The surface we are looking at belongs to a cob(I)yrinic acid a,c-diamide adenosyltransferase from Actinomycetes. It spans a helix, a neighbouring strand and nearby loops, with greasy side chains lying among charged ones. The binder covering it is a nanobody. Every structure and every verdict on binding here comes from computation, and none from experiment.

Here is the target: MTTGRRRRQPTDGIVMLFVGDGWGKSAASFGYAMRSAGRGWATLVVQFLKGEPWNAAEAASARRLGVEWAVFTPATSWGAAQPQALGAMAWERSRVAIESGEYGLVILDELTHAVHAGWVDEREVVETLERRAASTSVIVTGRTASGPLVSAADTVTRFSAEKHREKRGILQ

And here is the starting nanobody: QVQLQESGGGLVQAGGSLRLSCAASGNPRSIIVLGWYRQAPGKEREFVAAISYRGITIYADSVKGRFTISRDNAKNTVYLQMNSLKPEDTAVYYCASEGGEYWGQGTQVTVSS

The predicted pose of the binder on its target:
């Protein structure tokens, strides 16, 4: 056992926003999930409205790393029929996690899509980020983000497509 | 970690009713969404119903109007009231958290004609 001053102290969290039409936003966010898990931080990924086949590989890796993975489209066709309720459930999970102080990192994958579709209230998102537990970092991803969401973020990274003709191998 | 325990399964005649319970315990980080899934012999597991902590519900089309999901947050327990049961509702019913991170062991529901 080290001295008491060597015990983990809370650090200020950061709000990061990954946007743009280029591929790689989810992969980059999962890279931070690996770092967070490696630091021993409780880590949550919430996926907004993604299909089961694509989530199986990431979910398997998250399980091995001890990363919590919340997907509200647990199987197949019924999820597409009730997107508003699924978006609201995913957001309810996210808000509680962000405010709880229990997580070092919460990733909200494709949240901006749910906001744009009207399934999640943007004002509530911004207010939640403002009320975030001090030690919790949040990553929000999606294609676009509003001015208020951009203003709430500490960093914004834009992913741009330069050459995107092939989708095979690791990209499938 | 979270542990989920189902109860209330059994044998019932077609047209009858059963109520399933799912008690959540352990060291949870807050169990916001719980749901029911079922698996009949030789078939893939299928979604039945889910409920959030605030009471948002979702149902599979095959059970709408017959099944009602509810929860008692003080007891960390979710219920599935199954009415107008049909032989095709025969399955092992599983309680699960969002994303399938935690699963119960299942409870058998058998509906005889």
């Amino acid at each position: 056992m080290t001295t008491g001053r060597r015990r983990r102290q809370p650090t200020d969290g950061i709000v990061m926003l990954f946007v743009g039409d280029g591929w790689g936003k989810s992969a980059a966010s999962f890279g931070y999930a690996m770092r967070s898990a490696g630091r021993g931080w409780a880590t949550l990924v919430v996926q907004f409205l993604k299909g089961e086949p694509w989530n199986a590989a990431e979910a398997a890796s998250a399980r091995r790393l001890g990363v919590e993975w919340a997907v509200f489209t647990p199987a197949t066709s019924w999820g597409a029929a009730q997107p508003q309720a699924l978006g609201a459930m995913a957001w309810e999970r996210s808000r509680v996690a962000i405010e709880s102080g229990e997580y070092g990192l919460v990733i909200l994958d494709e949240l901006t899509h749910a906001v744009h579709a009207g399934w999640v209230d943007e004002r509530e998102v911004v207010e939640t980020l403002e009320r975030r537990a001090a030690s919790t970092s949040v990553i929000v991803t999606g294609r676009t983000a509003s001015g208020p969401l951009v203003s709430a973020a500490d960093t914004v990274t834009r992913f741009s497509a330069e050459k995107h003709r092939e989708k095979r191998g690791i990209l499938q | 970690q979270v542990q989920l325990q189902e109860s209330g399964g059994g044998l019932v005649q077609a047209g009858g009713s059963l109520r399933l319970s799912c008690a959540a315990s352990g060291n949870p980080r807050s169990i916001i969404v719980l749901g029911w899934y079922r698996q009949a012999p030789g078939k893939e597991r299928e979604f039945v119903a889910a409920i959030s902590y605030r009471g948002i519900t979702i149902y599979a089309d095959s059970v709408k109007g017959r099944f009602t999901i509810s929860r008692d947050n003080a007891k960390n327990t979710v219920y599935l009231q199954m009415n107008s049961l049909k032989p095709e509702d025969t399955a092992v019913y599983y309680c699960a958290s969002e994303g399938g991170e935690y699963w119960g062991q299942g409870t058998q529901v058998t509906v005889s004609s």

Numbering runs sequentially along each chain, without an antibody scheme. Mutations are always in the nanobody, and each mutant is compared with the baseline, the best design up to that point.

## Mutant 1: position 32

We begin in CDR1 with I to S at position 32, which is predicted to weaken binding. Isoleucine rests against the target's helix at E92, R93 and V96, whereas serine only grazes R93. The small polar side chain probably leaves that patch uncovered.

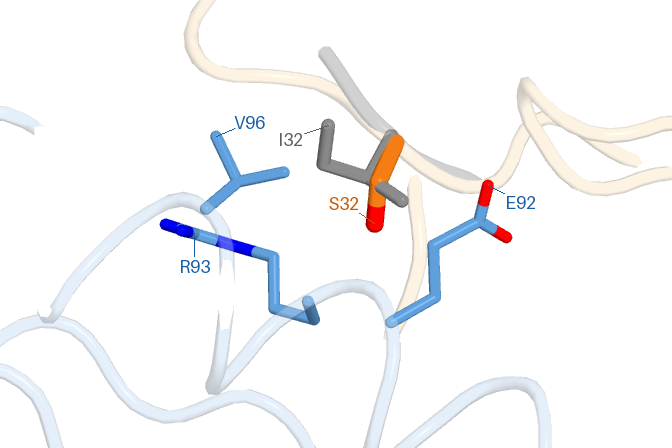
I to S at position 32 beside target E92, R93 and V96, with the old side chain gray, the new one orange and the target's residues blue. Dashes in these pictures mark polar contacts in a single prediction; some don't hold up in repeat predictions, and the text doesn't count them.

## Mutant 2: position 52

In CDR2, S to E at position 52 is predicted to weaken binding severely. Serine lies against the target's M89 and hydrogen-bonds to its E92. With glutamate, no reliable complex emerges. The longer side chain may simply not fit, and it would also bring acid next to acid.

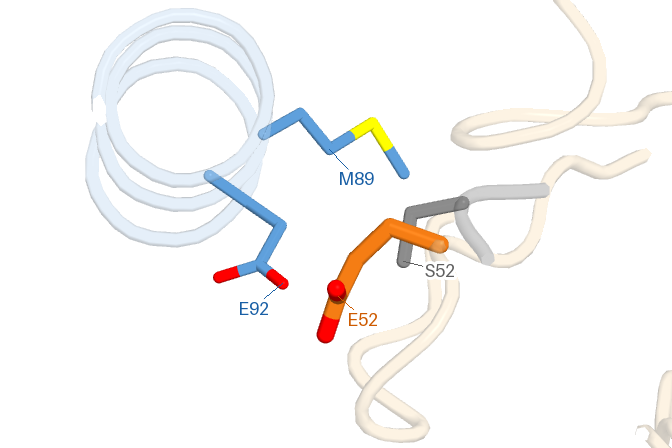
S to E at position 52, with target M89 and E92.

## Mutant 3: position 53

Next door, Y to N at position 53 leaves predicted binding about the same. Tyrosine only brushes the target's E92, while the mutant makes a backbone hydrogen bond there, and another forms between the binder's R29 and the target's R93. These bring no clear gain, so we keep tyrosine.

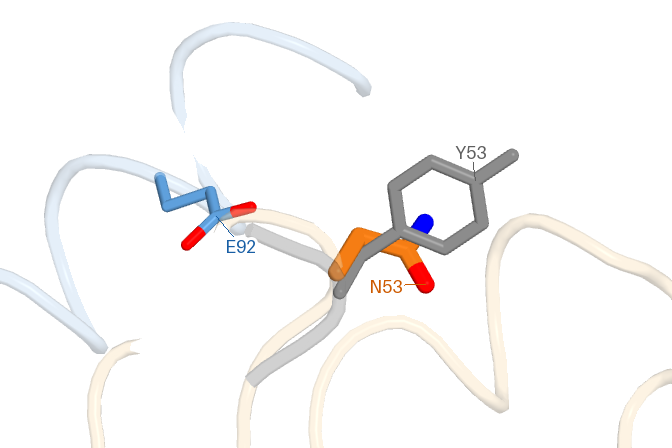
Y to N at position 53, with target E92.

## Mutant 4: position 99

In CDR3, G to Q at position 99 is predicted to strengthen binding. Glycine hardly reaches the target's V71, but glutamine extends to the ring of its W78. Having a side chain plausibly lets this loop engage more surface. This mutant becomes the baseline.

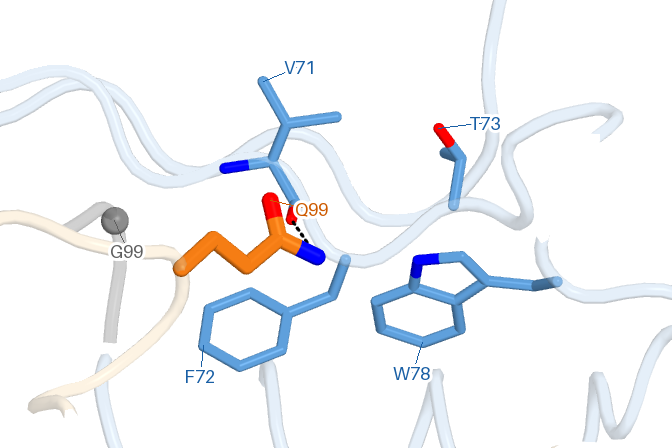
G to Q at position 99, with the old binder laid onto the new pose, near target V71, F72, T73 and W78.

## Mutant 5: positions 53, 59 and 98

Now we combine Y to H at position 53, Y to P at position 59 and E to L at position 98. Predicted binding weakens. Positions 53 and 59 lose their backbone hydrogen bonds to the target's E92 and Q82. Position 98 trades a salt bridge with target R93 for nonpolar contact with F72 and W78, and the binder's Q99 leaves W78. Any of these could be responsible, and none of the mutations is kept.

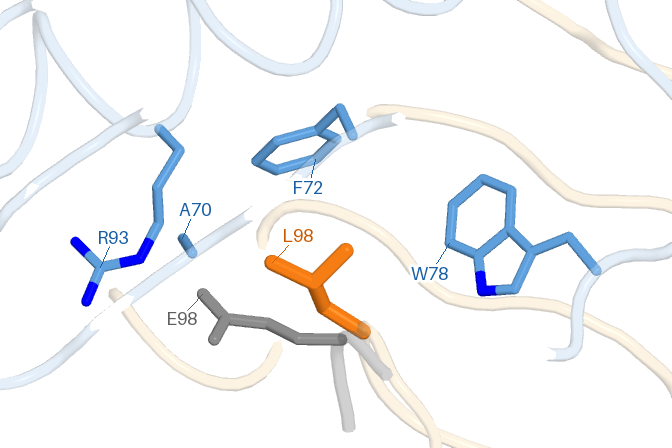
E to L at position 98, with target A70, F72, W78 and R93.

## Mutant 6: position 52

S to G at position 52 is predicted to weaken binding. Without the hydroxyl, the hydrogen bond to the target's E92 disappears, and the binder's Q99 also slips off target W78. Smallness alone is apparently not enough here.

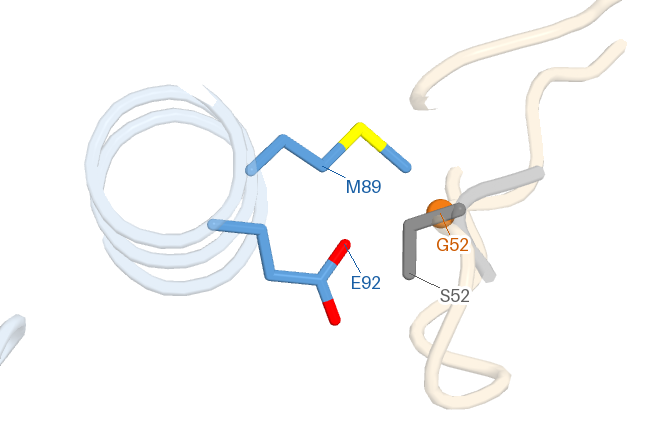
S to G at position 52, with target M89 and E92.

## Mutant 7: position 52

With S to K at position 52, predicted binding drops sharply. Lysine could in principle pair with the target's E92, serine's partner, yet the nanobody can no longer be placed with confidence. Since both charges fare badly, lack of room is the likelier explanation.

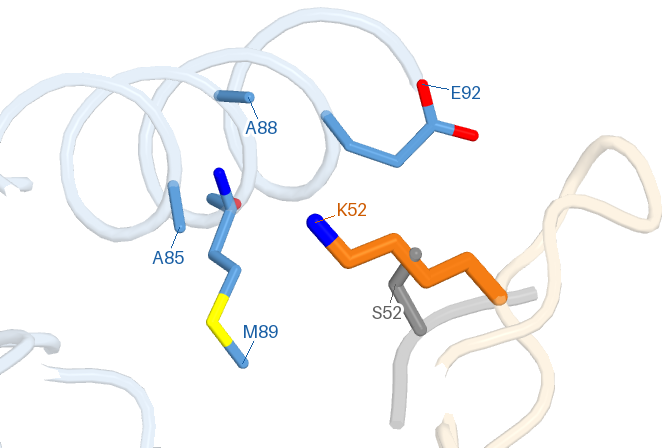
S to K at position 52, with target A85, A88, M89 and E92.

## Mutant 8: positions 99 and 101

Q to N at position 99, together with E to R at position 101, makes little difference to predicted binding. The shorter asparagine gives up the target's W78 and skims V71. Arginine just reaches target E68, where glutamate had no steady partner. The baseline stands.

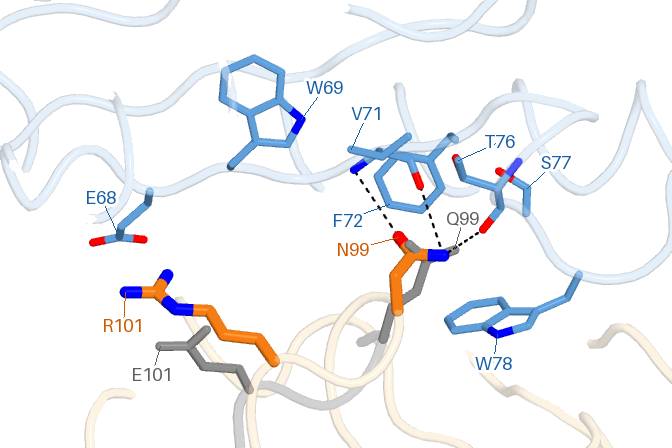
Q to N at position 99 and E to R at position 101, with target residues including E68, V71 and W78.

## Mutant 9: position 32

I to L at position 32 is predicted to weaken binding. Leucine keeps the target's R93 and V96 but loses E92. Elsewhere, the binder's E98 gains target F72 while its Q99 loses W78. These two isomers branch at different carbons, so shape seems to matter as well as greasiness.

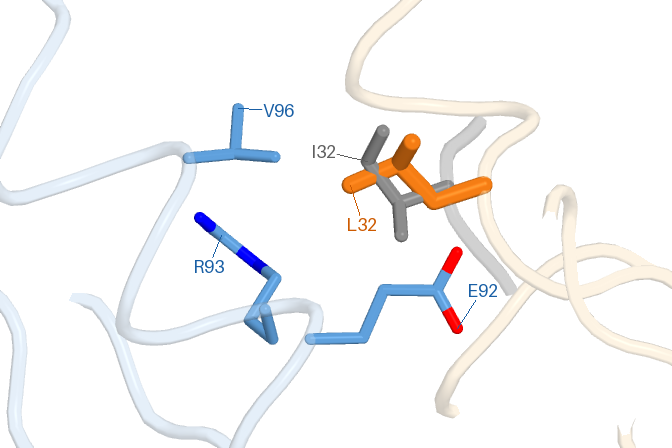
I to L at position 32, with target E92, R93 and V96.

## Mutant 10: position 29

R to L at position 29, in CDR1, is predicted to strengthen binding. Arginine's salt bridge with the target's E102 goes, but leucine nestles against V96, S100 and E102, and its backbone hydrogen-bonds to R93. The binder's R54 gains a salt bridge with target E92, while its Q99 leaves W78. A shorter, uncharged side chain may let the loop settle against the helix. We carry leucine forward.

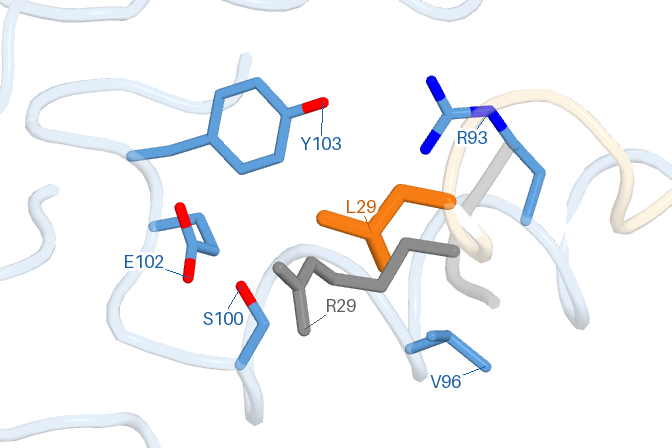
R to L at position 29, with target R93, V96, S100, E102 and Y103.

## Mutant 11: position 32

On this new baseline, I to L at position 32 again weakens predicted binding. Contact with the target's E92 is lost as before. The binder's L29 also lets go of target S100, and its R54 loses the salt bridge to E92. The preference for isoleucine holds in both backgrounds.

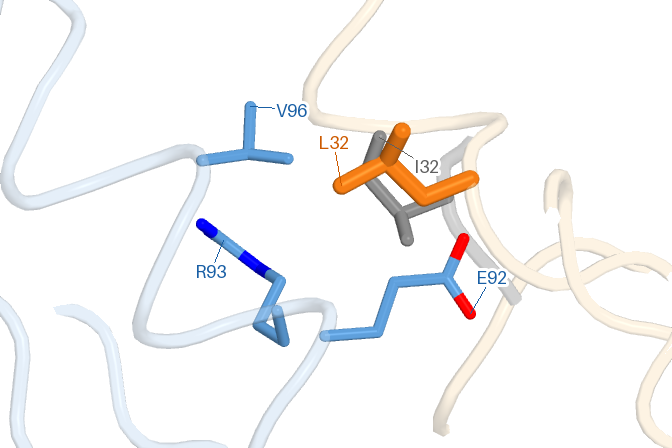
I to L at position 32 on the updated baseline, with target E92, R93 and V96.

## Mutant 12: positions 29, 53 and 99

Here we have L to V at position 29, Y to V at position 53 and Q to N at position 99. Predicted binding is essentially unchanged. Both valines preserve their backbone hydrogen bonds, and position 29 exchanges the target's S100 for Y103. Asparagine 99 hydrogen-bonds to the backbone of target V71, and the binder's N27 to E102, but the R54 salt bridge goes. Gains and losses may cancel, and we keep the baseline.

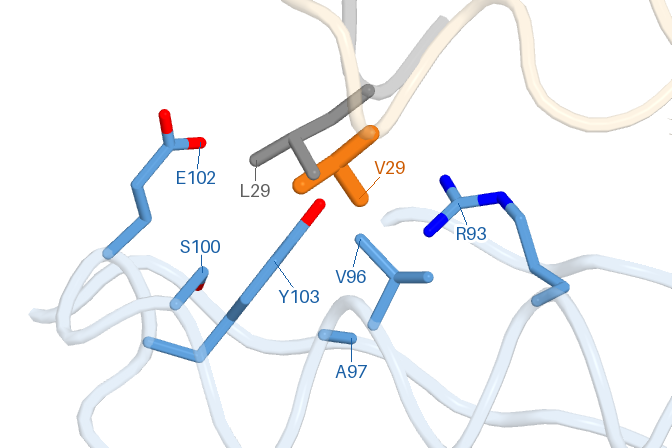
L to V at position 29, with target residues including R93, V96, E102 and Y103.

## Mutant 13: position 29

L to A at position 29 also leaves predicted binding level. Alanine keeps the backbone bond to the target's R93 and touches A97 in place of leucine's partners. The binder's N27 hydrogen-bonds to target E102 and Y103, and its S30 to E68, while R54 loses its salt bridge. Leucine stays, but the earlier gain may owe more to removing arginine than to adding leucine.

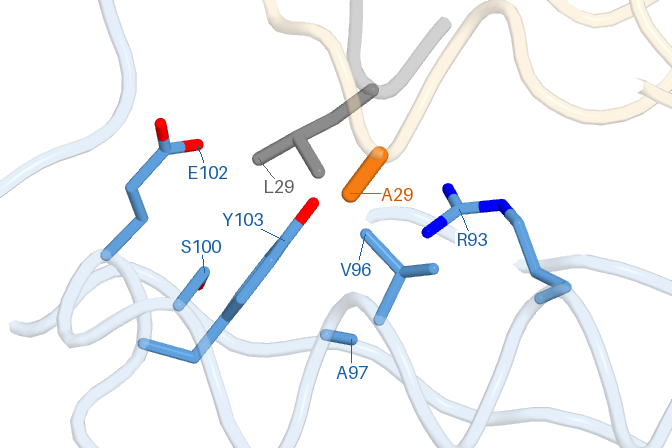
L to A at position 29, with target residues including R93, V96 and A97.

## Mutant 14: positions 32, 51 and 52

I to Y at position 32, I to V at position 51 and S to R at position 52 are together predicted to weaken binding drastically. No trustworthy pose remains to inspect. The original isoleucine 51 only grazes the target's M89, whereas positions 32 and 52 both meet its E92. Crowding there would fit the earlier mutants, though we cannot separate the causes.

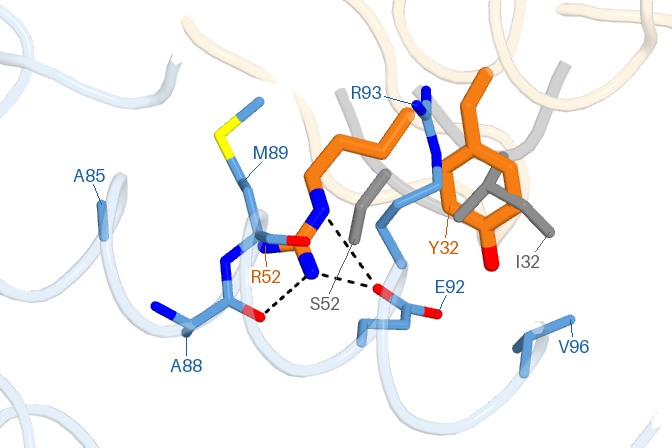
I to Y at position 32 and S to R at position 52, with target residues including M89, E92, R93 and V96.

## Mutant 15: positions 30, 50 and 59

S to R at position 30, A to M at position 50 and Y to E at position 59 jointly strengthen predicted binding. Serine had no steady partner, while arginine forms a salt bridge with the target's E68. Methionine keeps alanine's contact with target W78 and also reaches M89. Position 59, which had drifted out of contact, regains its backbone bond to target Q82. Both charge pairing and better filling could contribute, and all three mutations enter the baseline.

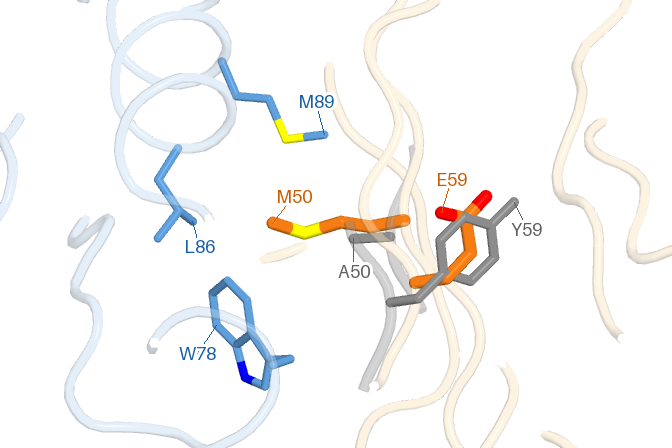
A to M at position 50 and Y to E at position 59, with target W78, L86 and M89.

## Mutant 16: position 57

T to H at position 57 has no appreciable effect on predicted binding. Both side chains merely skirt the target's A85 and M89, and threonine also skims Q82. This CDR2 position seems peripheral, and threonine remains.

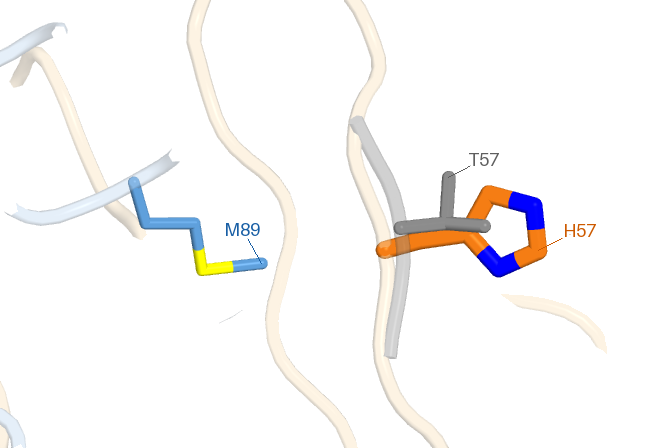
T to H at position 57, with target M89.

## Mutant 17: positions 56 and 100

I to V at position 56, with G to K at position 100, is predicted to strengthen binding. Valine covers the same target residues as isoleucine, A85, A88 and M89, and neither glycine nor lysine makes steady contact. The binder's I32 even loses target R93, and its E59 the bond to Q82. The contacts do not explain this gain, but both mutations are kept.

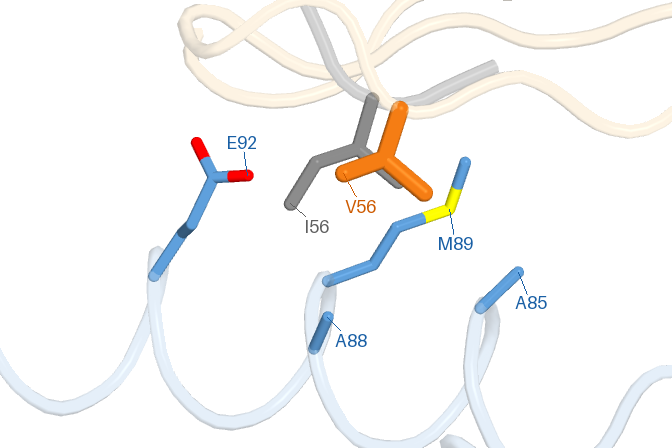
I to V at position 56, with target A85, A88, M89 and E92.

## What this target wants

That last mutant is the best overall, with a confidently modelled interface and predicted binding far stronger than at the start. It carries L29, R30, M50, V56, E59, Q99 and K100.

Its sequence is: QVQLQESGGGLVQAGGSLRLSCAASGNPLRIIVLGWYRQAPGKEREFVAMISYRGVTIEADSVKGRFTISRDNAKNTVYLQMNSLKPEDTAVYYCASEQKEYWGQGTQVTVSS

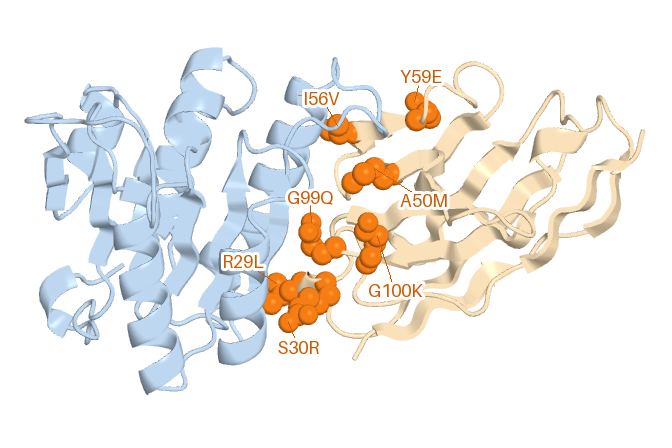
The whole final complex, with the target pale blue, the binder pale orange and the side chains that differ from the start as orange spheres.

The predictions favor a nonpolar centre. The binder's V33, M50, V56 and I58 gather around the target's M89, and its framework F47 meets W78. Along the helix, they favor isoleucine at position 32, against target E92 and V96, and serine at position 52, small and able to hydrogen-bond to E92. Positions 53 and 54 bond to that same glutamate through their backbones, and position 53 tolerates other side chains.

Around this centre, the best model pairs opposite charges: the binder's R30 with target E68, R54 with E124, and E98 with R93, although none of these pairs is tested alone. Position 29 does well with a small or medium nonpolar residue. Position 99 prefers glutamine to glycine, and ends up against target A70 and the backbone of V71.

What the predictions advise against is a long charged side chain or glycine at position 52, arginine at position 29, and trading away isoleucine 32, even for leucine.